The target is a YlbF family regulator from an Oscillospiraceae bacterium.

Target sequence: MNNMENILKKAHELGELLAESTELAEFQEMETAFFSDEDAQAAVAEYEKKSAELSKEMHSTAMTAEKLESFRQKMNENMAELTKNATAKAYLEAKSKFNRIITQVNEIIGYHIRGEEAGGCSGNCSGCSGCH

Starting binder sequence: MSDKEIKELYIKILEELFKKYAKNPETYPFYKGLYDAIKDAVENTDDIDEAARIFEIGVKIFEDLQ

The predicted pose of the binder on its target:
């Protein structure tokens, strides 16, 4: 088996482990509940709307420590309001848990590809595919 | 250490926090916007004590969002 065939075999095995994980099963279950719950969907939509408004405010004026703390409090209030919906909360928690696994997998792959080089290729993004 | 150098250190620490917490594609634009706004606030503040307060709140924001 050549190196490329072995890489693809390992990728398949990884995909099977992820597919069998309790984290994915929980995420899929909560996703199904979420898409059947119009109130949960509305709660997420409102949270996204308020987050966009906060982001716009943050970029529109000079920022002071006082304004930044006010922004922090509003962010926390918006999240607290969202999580009053139990279905939205469960969905976001399950999604976050699974996404952390995917993030960790990507970090491991990236660590080996970069060889611990923090800055990436020396500023030539078109040449990064040639980094050995 | 000059005020400019202190601000650069604050921004470097905030950048490392951003890289640590902004790995989820769905939340990345939100974390990126936060980092950019806090970085600009530190850079644009002439008062080093104010820059320190902005930095400390910026750290709390990233900690709140993980």
């Amino acid at each position: 088996m050549n190196n490329m065939e072995n890489i693809l075999k390992k990728a398949h095995e990884l995909g099977e482990l992820l597919a069998e994980s309790t984290e994915l099963a929980e995420f899929q279950e909560m996703e199904t509940a979420f898409f059947s719950d119009e109130d949960a969907q509305a709660a997420v939509a409102e949270y996204e709307k308020k987050s966009a408004e906060l982001s716009k405010e943050m970029h529109s004026t000079a920022m002071t420590a006082e304004k930044l703390e006010s922004f922090r409090q509003k962010m926390n209030e918006n999240m607290a309001e969202l999580t009053k919906n139990a279905t939205a909360k469960a969905y976001l928690e399950a999604k976050s848990k699974f996404n952390r696994i995917i993030t960790q997998v990507n970090e491991i792959i990236g660590y080996h590809i970069r060889g611990e080089e923090a800055g990436g290729c020396s500023g030539n993004c078109s040449g990064c595919s040639g980094c050995h | 250490m000059s005020d400019k150098e202190i601000k650069e250190l604050y921004i470097k620490i905030l950048e490392e926090l951003f890289k640590k917490y902004a790995k989820n594609p769905e939340t990345y634009p939100f974390y990126k916007g936060l980092y950019d706004a806090i970085k600009d606030a530190v850079e644009n503040t002439d008062d080093i004590d104010e820059a320190a307060r902005i930095f400390e709140i910026g750290v709390k924001i990233f900690e709140d969002l993980q």

Every structure and binding outcome here is a computational prediction, and none comes from an experiment.

Trial 1 makes E26→D + I61→G, and the binder is predicted to hold the target far more loosely than the starting design. In that design, the binder's loop residue E26 forms a salt bridge with target K95, while I61, on helix 3, packs against target L68, R72 and M75. The variant has no reliable pose. Aspartate shortens the acid's reach, and glycine both removes a hydrophobic side chain and weakens a helix, so either could contribute. The start remains the working design.

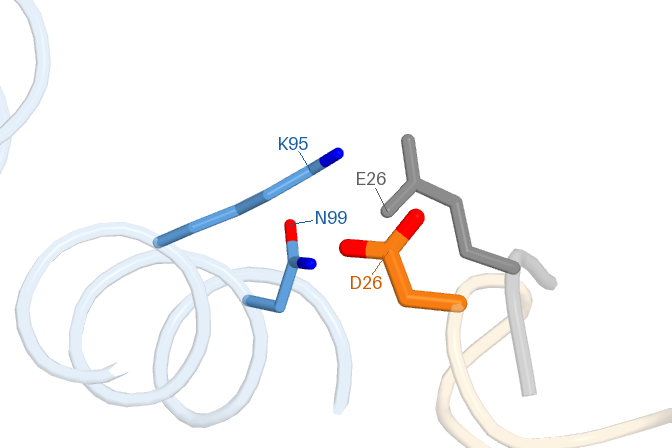
E26→D, overlaid on the earlier pose near target K95 and N99, with the old side chain gray, the new one orange and target residues blue. Each close-up shows one of several predicted models, with close polar atoms joined by dashes; the text goes by what most predictions agree on, which may be fewer bonds.

Trial 2, K23→E + L34→K, shows a large predicted loss of affinity compared with the working design. The binder's loop residue K23 lies against target T103 and pairs with E107, and L34, on helix 2, rests on target M58 and F71. No dependable placement emerges for the variant, plausibly because one change turns attraction into repulsion and the other puts a charge against nonpolar side chains. Both are dropped.

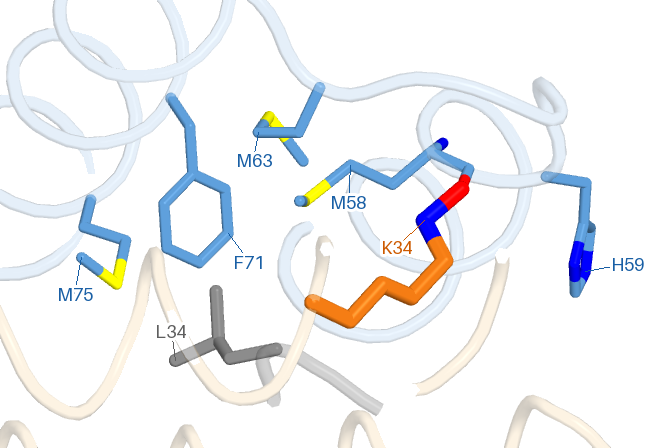
L34→K with target M58, H59, M63, F71 and M75.

In trial 3, I38→V + I54→V is predicted to bind about as well as the working design. On helix 2, V38 keeps the contact with target L68. On helix 3, V54 still touches target A65 but lets go of T64. The pose shifts, bringing binder F30 onto target F71. Slightly smaller hydrophobic residues seem tolerable here, but neither is kept.

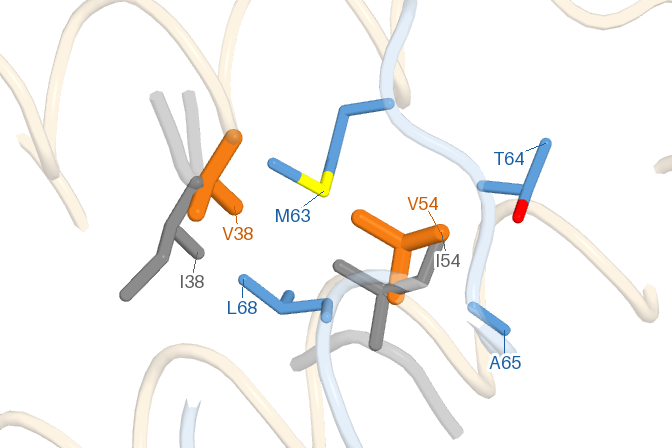
I54→V and I38→V with target M63, T64, A65 and L68.

Trial 4, L34→R + G58→A, gives a binder that is likely far looser than the working design. R34 touches target M75 in place of M58 and F71, while binder position 58, on helix 3, only grazes target L68 either way. In the shifted pose, binder F30 and L65 both lose target M75. As with lysine, a long charged residue probably suits position 34 poorly, although the alanine may share responsibility. The pair is discarded.

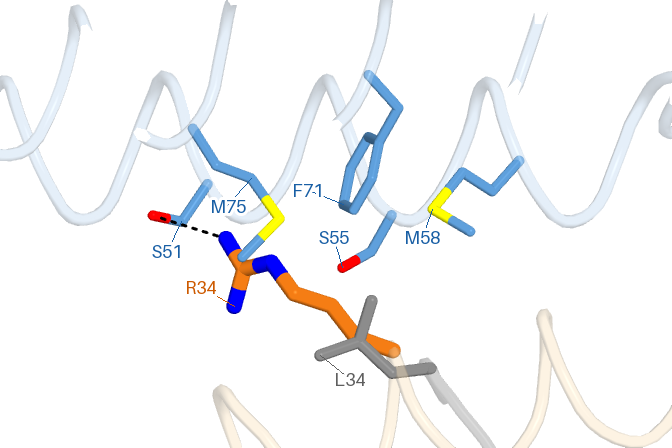
L34→R with target S51, S55, M58, F71 and M75.

With L34→F + K60→E in trial 5, predicted binding deteriorates. F34 keeps target M58 but trades F71 for M75, suggesting that the ring fits differently from leucine. On helix 3, K60 lies against target R72. Its replacement forms a salt bridge with that arginine but also approaches the like-charged target E69, which may offset the benefit. The working design stays.

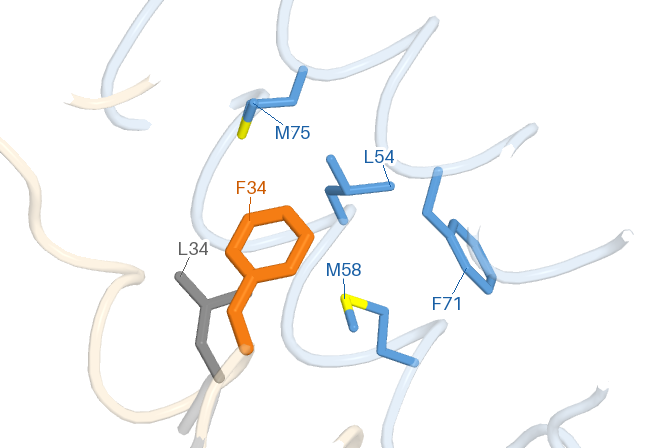
L34→F with target L54, M58, F71 and M75.

Trial 6 brings E26→K + A41→E, and this binder is expected to grip the target more loosely. Position 26 swaps its salt bridge with target K95 for one with E48. Position 41, on helix 2, still touches target M63, now with a charged side chain. The pose shifts, adding some packing elsewhere but costing binder D64 its hydrogen bond to target N76 and binder L65 its contact with M75. Those losses may outweigh the gains, and neither change is retained.

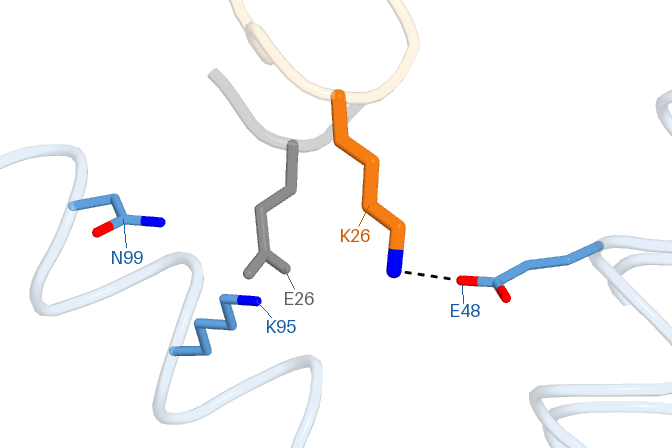
E26→K with target E48, K95 and N99.

In trial 7, the binder carrying L34→A + I57→F shows a steep fall in predicted affinity. In the working design, L34 covers target M58 and F71, and I57, on helix 3, fits against target A65, L68 and E69. The variant cannot be placed with confidence. A rigid ring may crowd the site at 57, but this trial cannot separate that from the smaller side chain at 34. Both are set aside.

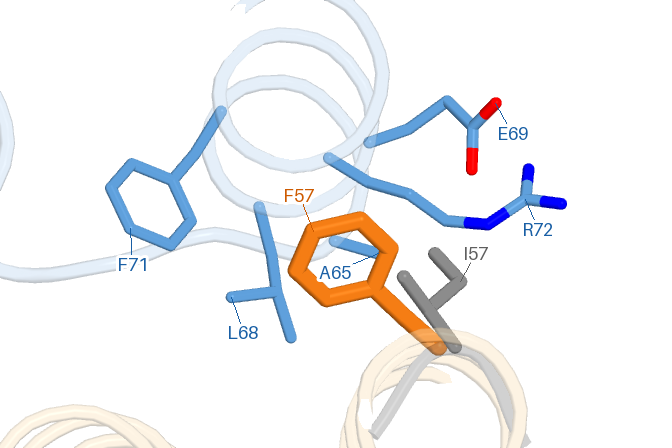
I57→F, overlaid on the earlier pose, with target A65, L68, E69, F71 and R72.

Trial 8, E26→A + L65→F, is predicted to bind worse than the working design. A26 gives up the salt bridge with target K95 and finds no lasting contact in return. F65, on helix 3, keeps the leucine's contact with target M75 and adds N76. The extra packing apparently fails to make up for the lost bridge, or is itself awkward. The pair is dropped.

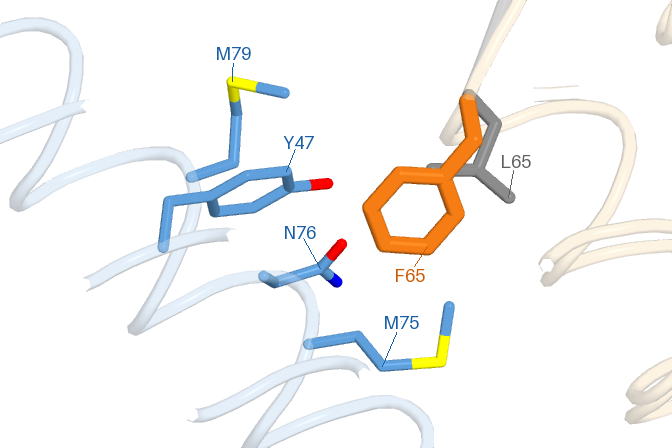
L65→F with target Y47, M75, N76 and M79.

Trial 9, K60→P + L65→F, likely leaves the binder much looser. Binder K60 and L65 normally touch target R72 and M75 respectively, but the variant has no trustworthy pose. Proline lacks the backbone NH needed for helical hydrogen bonding and may distort helix 3. That would explain a greater loss than in trial 8, which also contains F65. Neither change is kept.

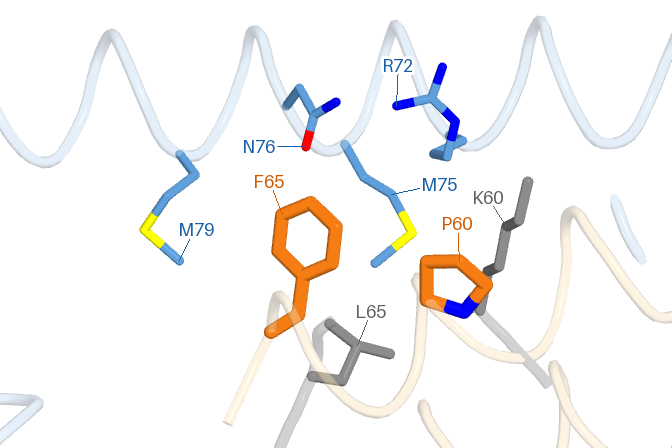
L65→F and K60→P with target R72, M75, N76 and M79.

Under E50→D + I61→Q in trial 10, modelled binding deteriorates sharply, and no convincing pose is found. Binder E50, on helix 3, hydrogen-bonds to the backbone of target A65, which the shorter aspartate may not reach. Glutamine puts a polar group where I61 meets target L68, R72 and M75. Together with trial 1, this suggests that position 61 needs hydrophobic bulk, though neither trial isolates it. The working design is still the start.

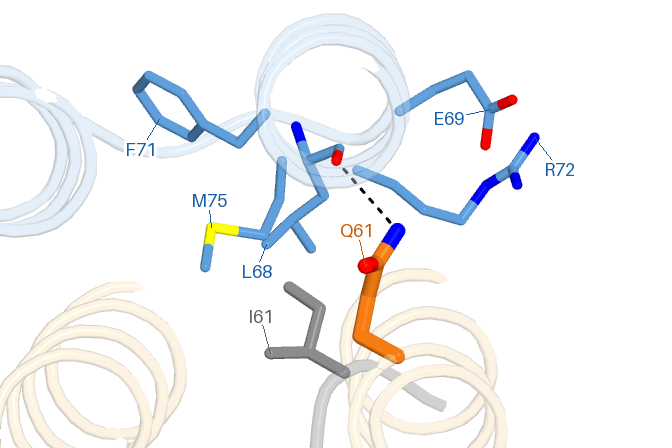
I61→Q with target L68, E69, F71, R72 and M75.

Trial 11 makes F30→L + I54→L, and the binder is predicted to hold the target more tightly. On helix 2, position 30 moves from target M75 to S55. L54 keeps target T64 and A65 and also reaches L68. As the pose shifts, binder Y31 picks up target M75, A37 gains M63 and I57 gains R72, while I61 loses M75 and D64 loses its bonds to R72 and N76. Better nonpolar fit may outweigh those losses. Both changes enter the working design.

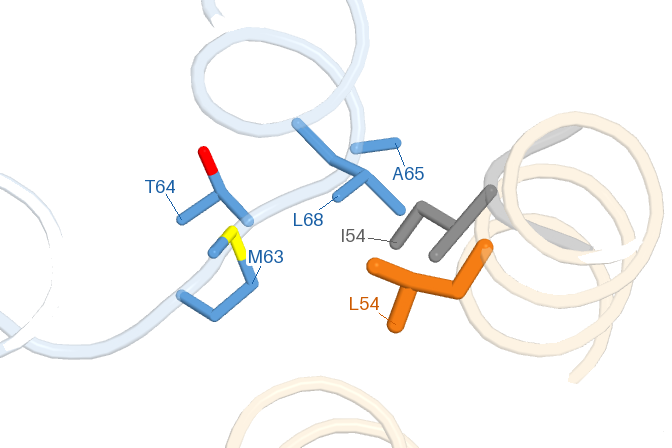
I54→L with target M63, T64, A65 and L68.

Trial 12, R53→M + I57→N, shows a large loss of computed affinity against the new working design. Both positions are on helix 3, where R53 touches target A65 and I57 touches A65, L68, E69 and R72. The variant docks differently, with M53 on target M79 and L92, and N57 against Y47 and hydrogen-bonded to S51. Losing the isoleucine's fit may undermine the original arrangement, as it may in trial 7. Both changes are discarded.

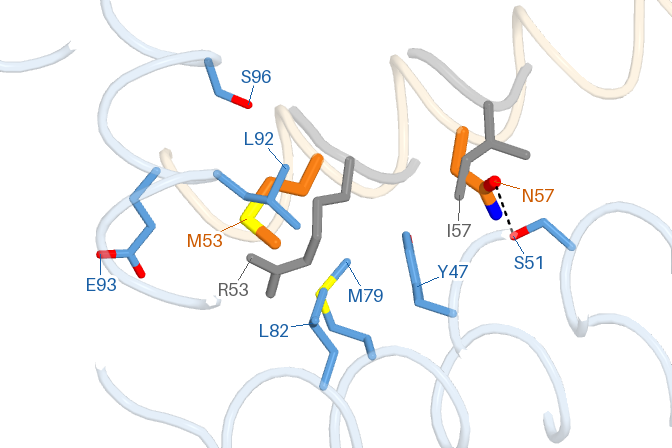
I57→N and R53→M, with the old binder overlaid on the new pose, near target Y47, S51, M79 and L92.

In trial 13, G33→E + D64→E is predicted to bind better than the working design. G33, on helix 2, only brushes target M58, whereas E33 packs against it and hydrogen-bonds to S55. On helix 3, D64 hardly reaches target R72 and N76, but the longer E64 restores the salt bridge and hydrogen bond. The pose shifts, and binder L30 gains target S51, L54 and M75, while I57 loses R72. Added reach probably helps, as may replacing a glycine within a helix. Both changes are carried forward.

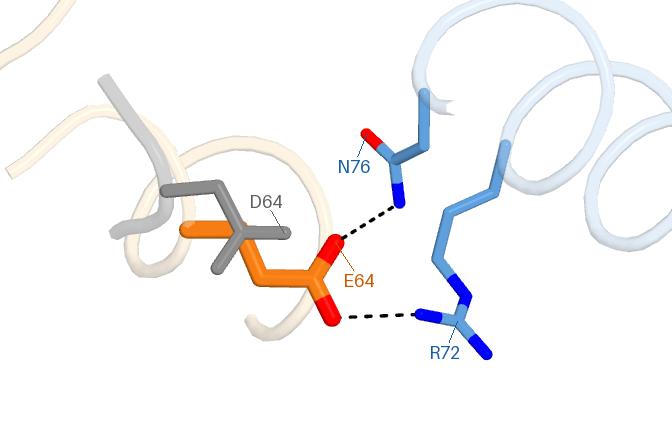
D64→E with target R72 and N76.

Trial 14, E26→I + L34→A, gives a binder that is likely tighter than the working design. E26 touches target L92 and pairs with K95, whereas I26 settles among Y47, M79, L82, L92 and E93, a largely hydrophobic patch. A34 keeps target M58 and exchanges L68 and M75 for F71. With the shift in pose, binder T27 gains target M75 and Y31 gains F71. Burying isoleucine plausibly repays the lost salt bridge, which the earlier substitutes at 26 are ill equipped to do. Alanine at 34 is evidently acceptable in this setting, casting more suspicion on F57 in trial 7. Both changes join the working design.

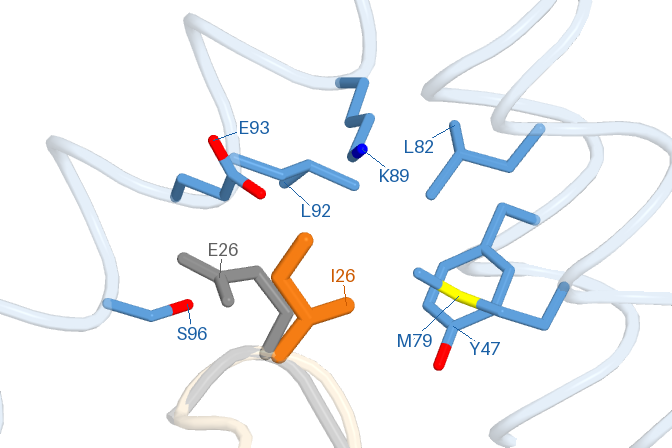
E26→I, with the old binder overlaid on the new pose, near target Y47, M79, L82, L92 and E93.

With K4→E + A37→E in trial 15, predicted binding holds roughly steady. Position 4, on helix 1, makes no stable target contact before or after. E37 touches target M58 and M63 just as alanine does, perhaps using its nonpolar stem while the charge stays exposed. Neither change is adopted.

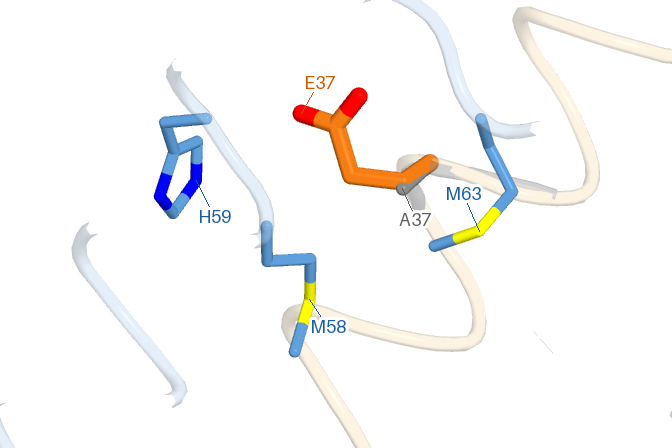
A37→E with target M58, H59 and M63.

Trial 16 brings L30→R + R53→Y, and this binder is expected to hold the target far more loosely. In the working design, L30 nestles against target S51, S55, F71 and M75, and R53 touches A65. The variant yields no reliable pose. Burying a charge at position 30 is the likelier problem, although the tyrosine is not tested alone. Both are dropped.

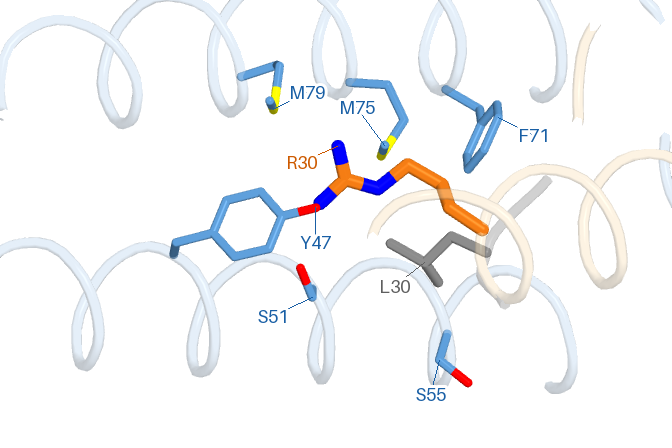
L30→R, overlaid on the earlier pose, with target S51, S55, F71 and M75.

In trial 17, the binder carrying K4→E + L17→E shows a loss of predicted affinity. Neither helix 1 position touches the target consistently, before or after, so direct contacts do not explain it. Elsewhere, some packing is gained, but binder I26, T27 and Y31 lose target L82, M75 and F71 respectively. Since E4 appears harmless in trial 15, E17 may be unsettling the binder's own fold. The pair is not kept.

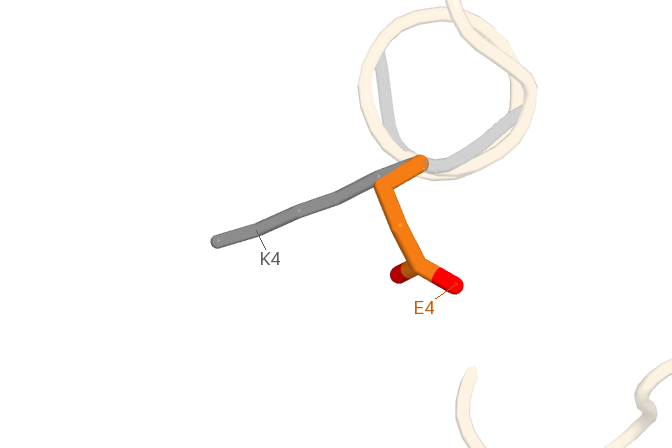
K4→E, with the old binder overlaid on the new pose and no target residue close enough to draw.

The best design overall comes from trial 14 and carries E26→I + F30→L + G33→E + L34→A + I54→L + D64→E. It is predicted to bind far better than the start, with a confidently modelled interface.

Final binder sequence: MSDKEIKELYIKILEELFKKYAKNPITYPLYKEAYDAIKDAVENTDDIDEAARLFEIGVKIFEELQ

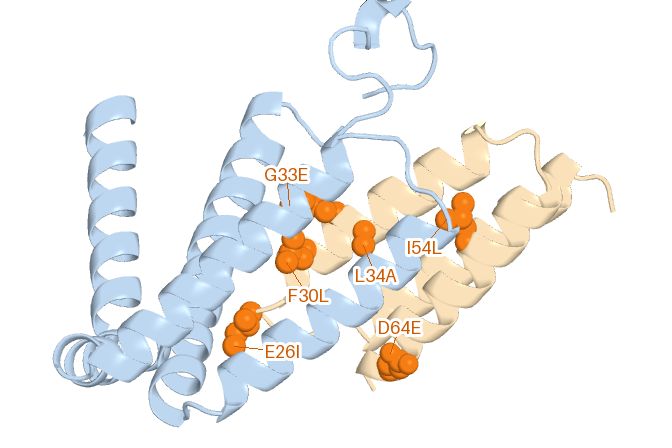
The final complex, with the target pale blue, the binder pale orange and side chains that differ from the start as orange spheres.

For this target, the predictions favor a mostly hydrophobic face built from helices 2 and 3 and the loop preceding helix 2. Binder I26 fills the patch around target Y47, M79, L82 and L92, while L30 and Y31 cover F71 and M75. A compact nonpolar residue at 34 suits target M58 and F71, and aliphatic residues at 38, 54, 57 and 61 surround target L68. Glutamates supply the polar links: binder E33 to target S55, E50 to the A65 backbone, and E64 to R72 and N76.

The predictions argue against positive charge at binder positions 30 and 34, aromatic rings at 34 and 57, polar residues at 57 and 61, glycine or proline replacing the contact residues of helix 3, and charge at 17. Because every trial pairs its changes, these preferences remain inferences about the individual positions.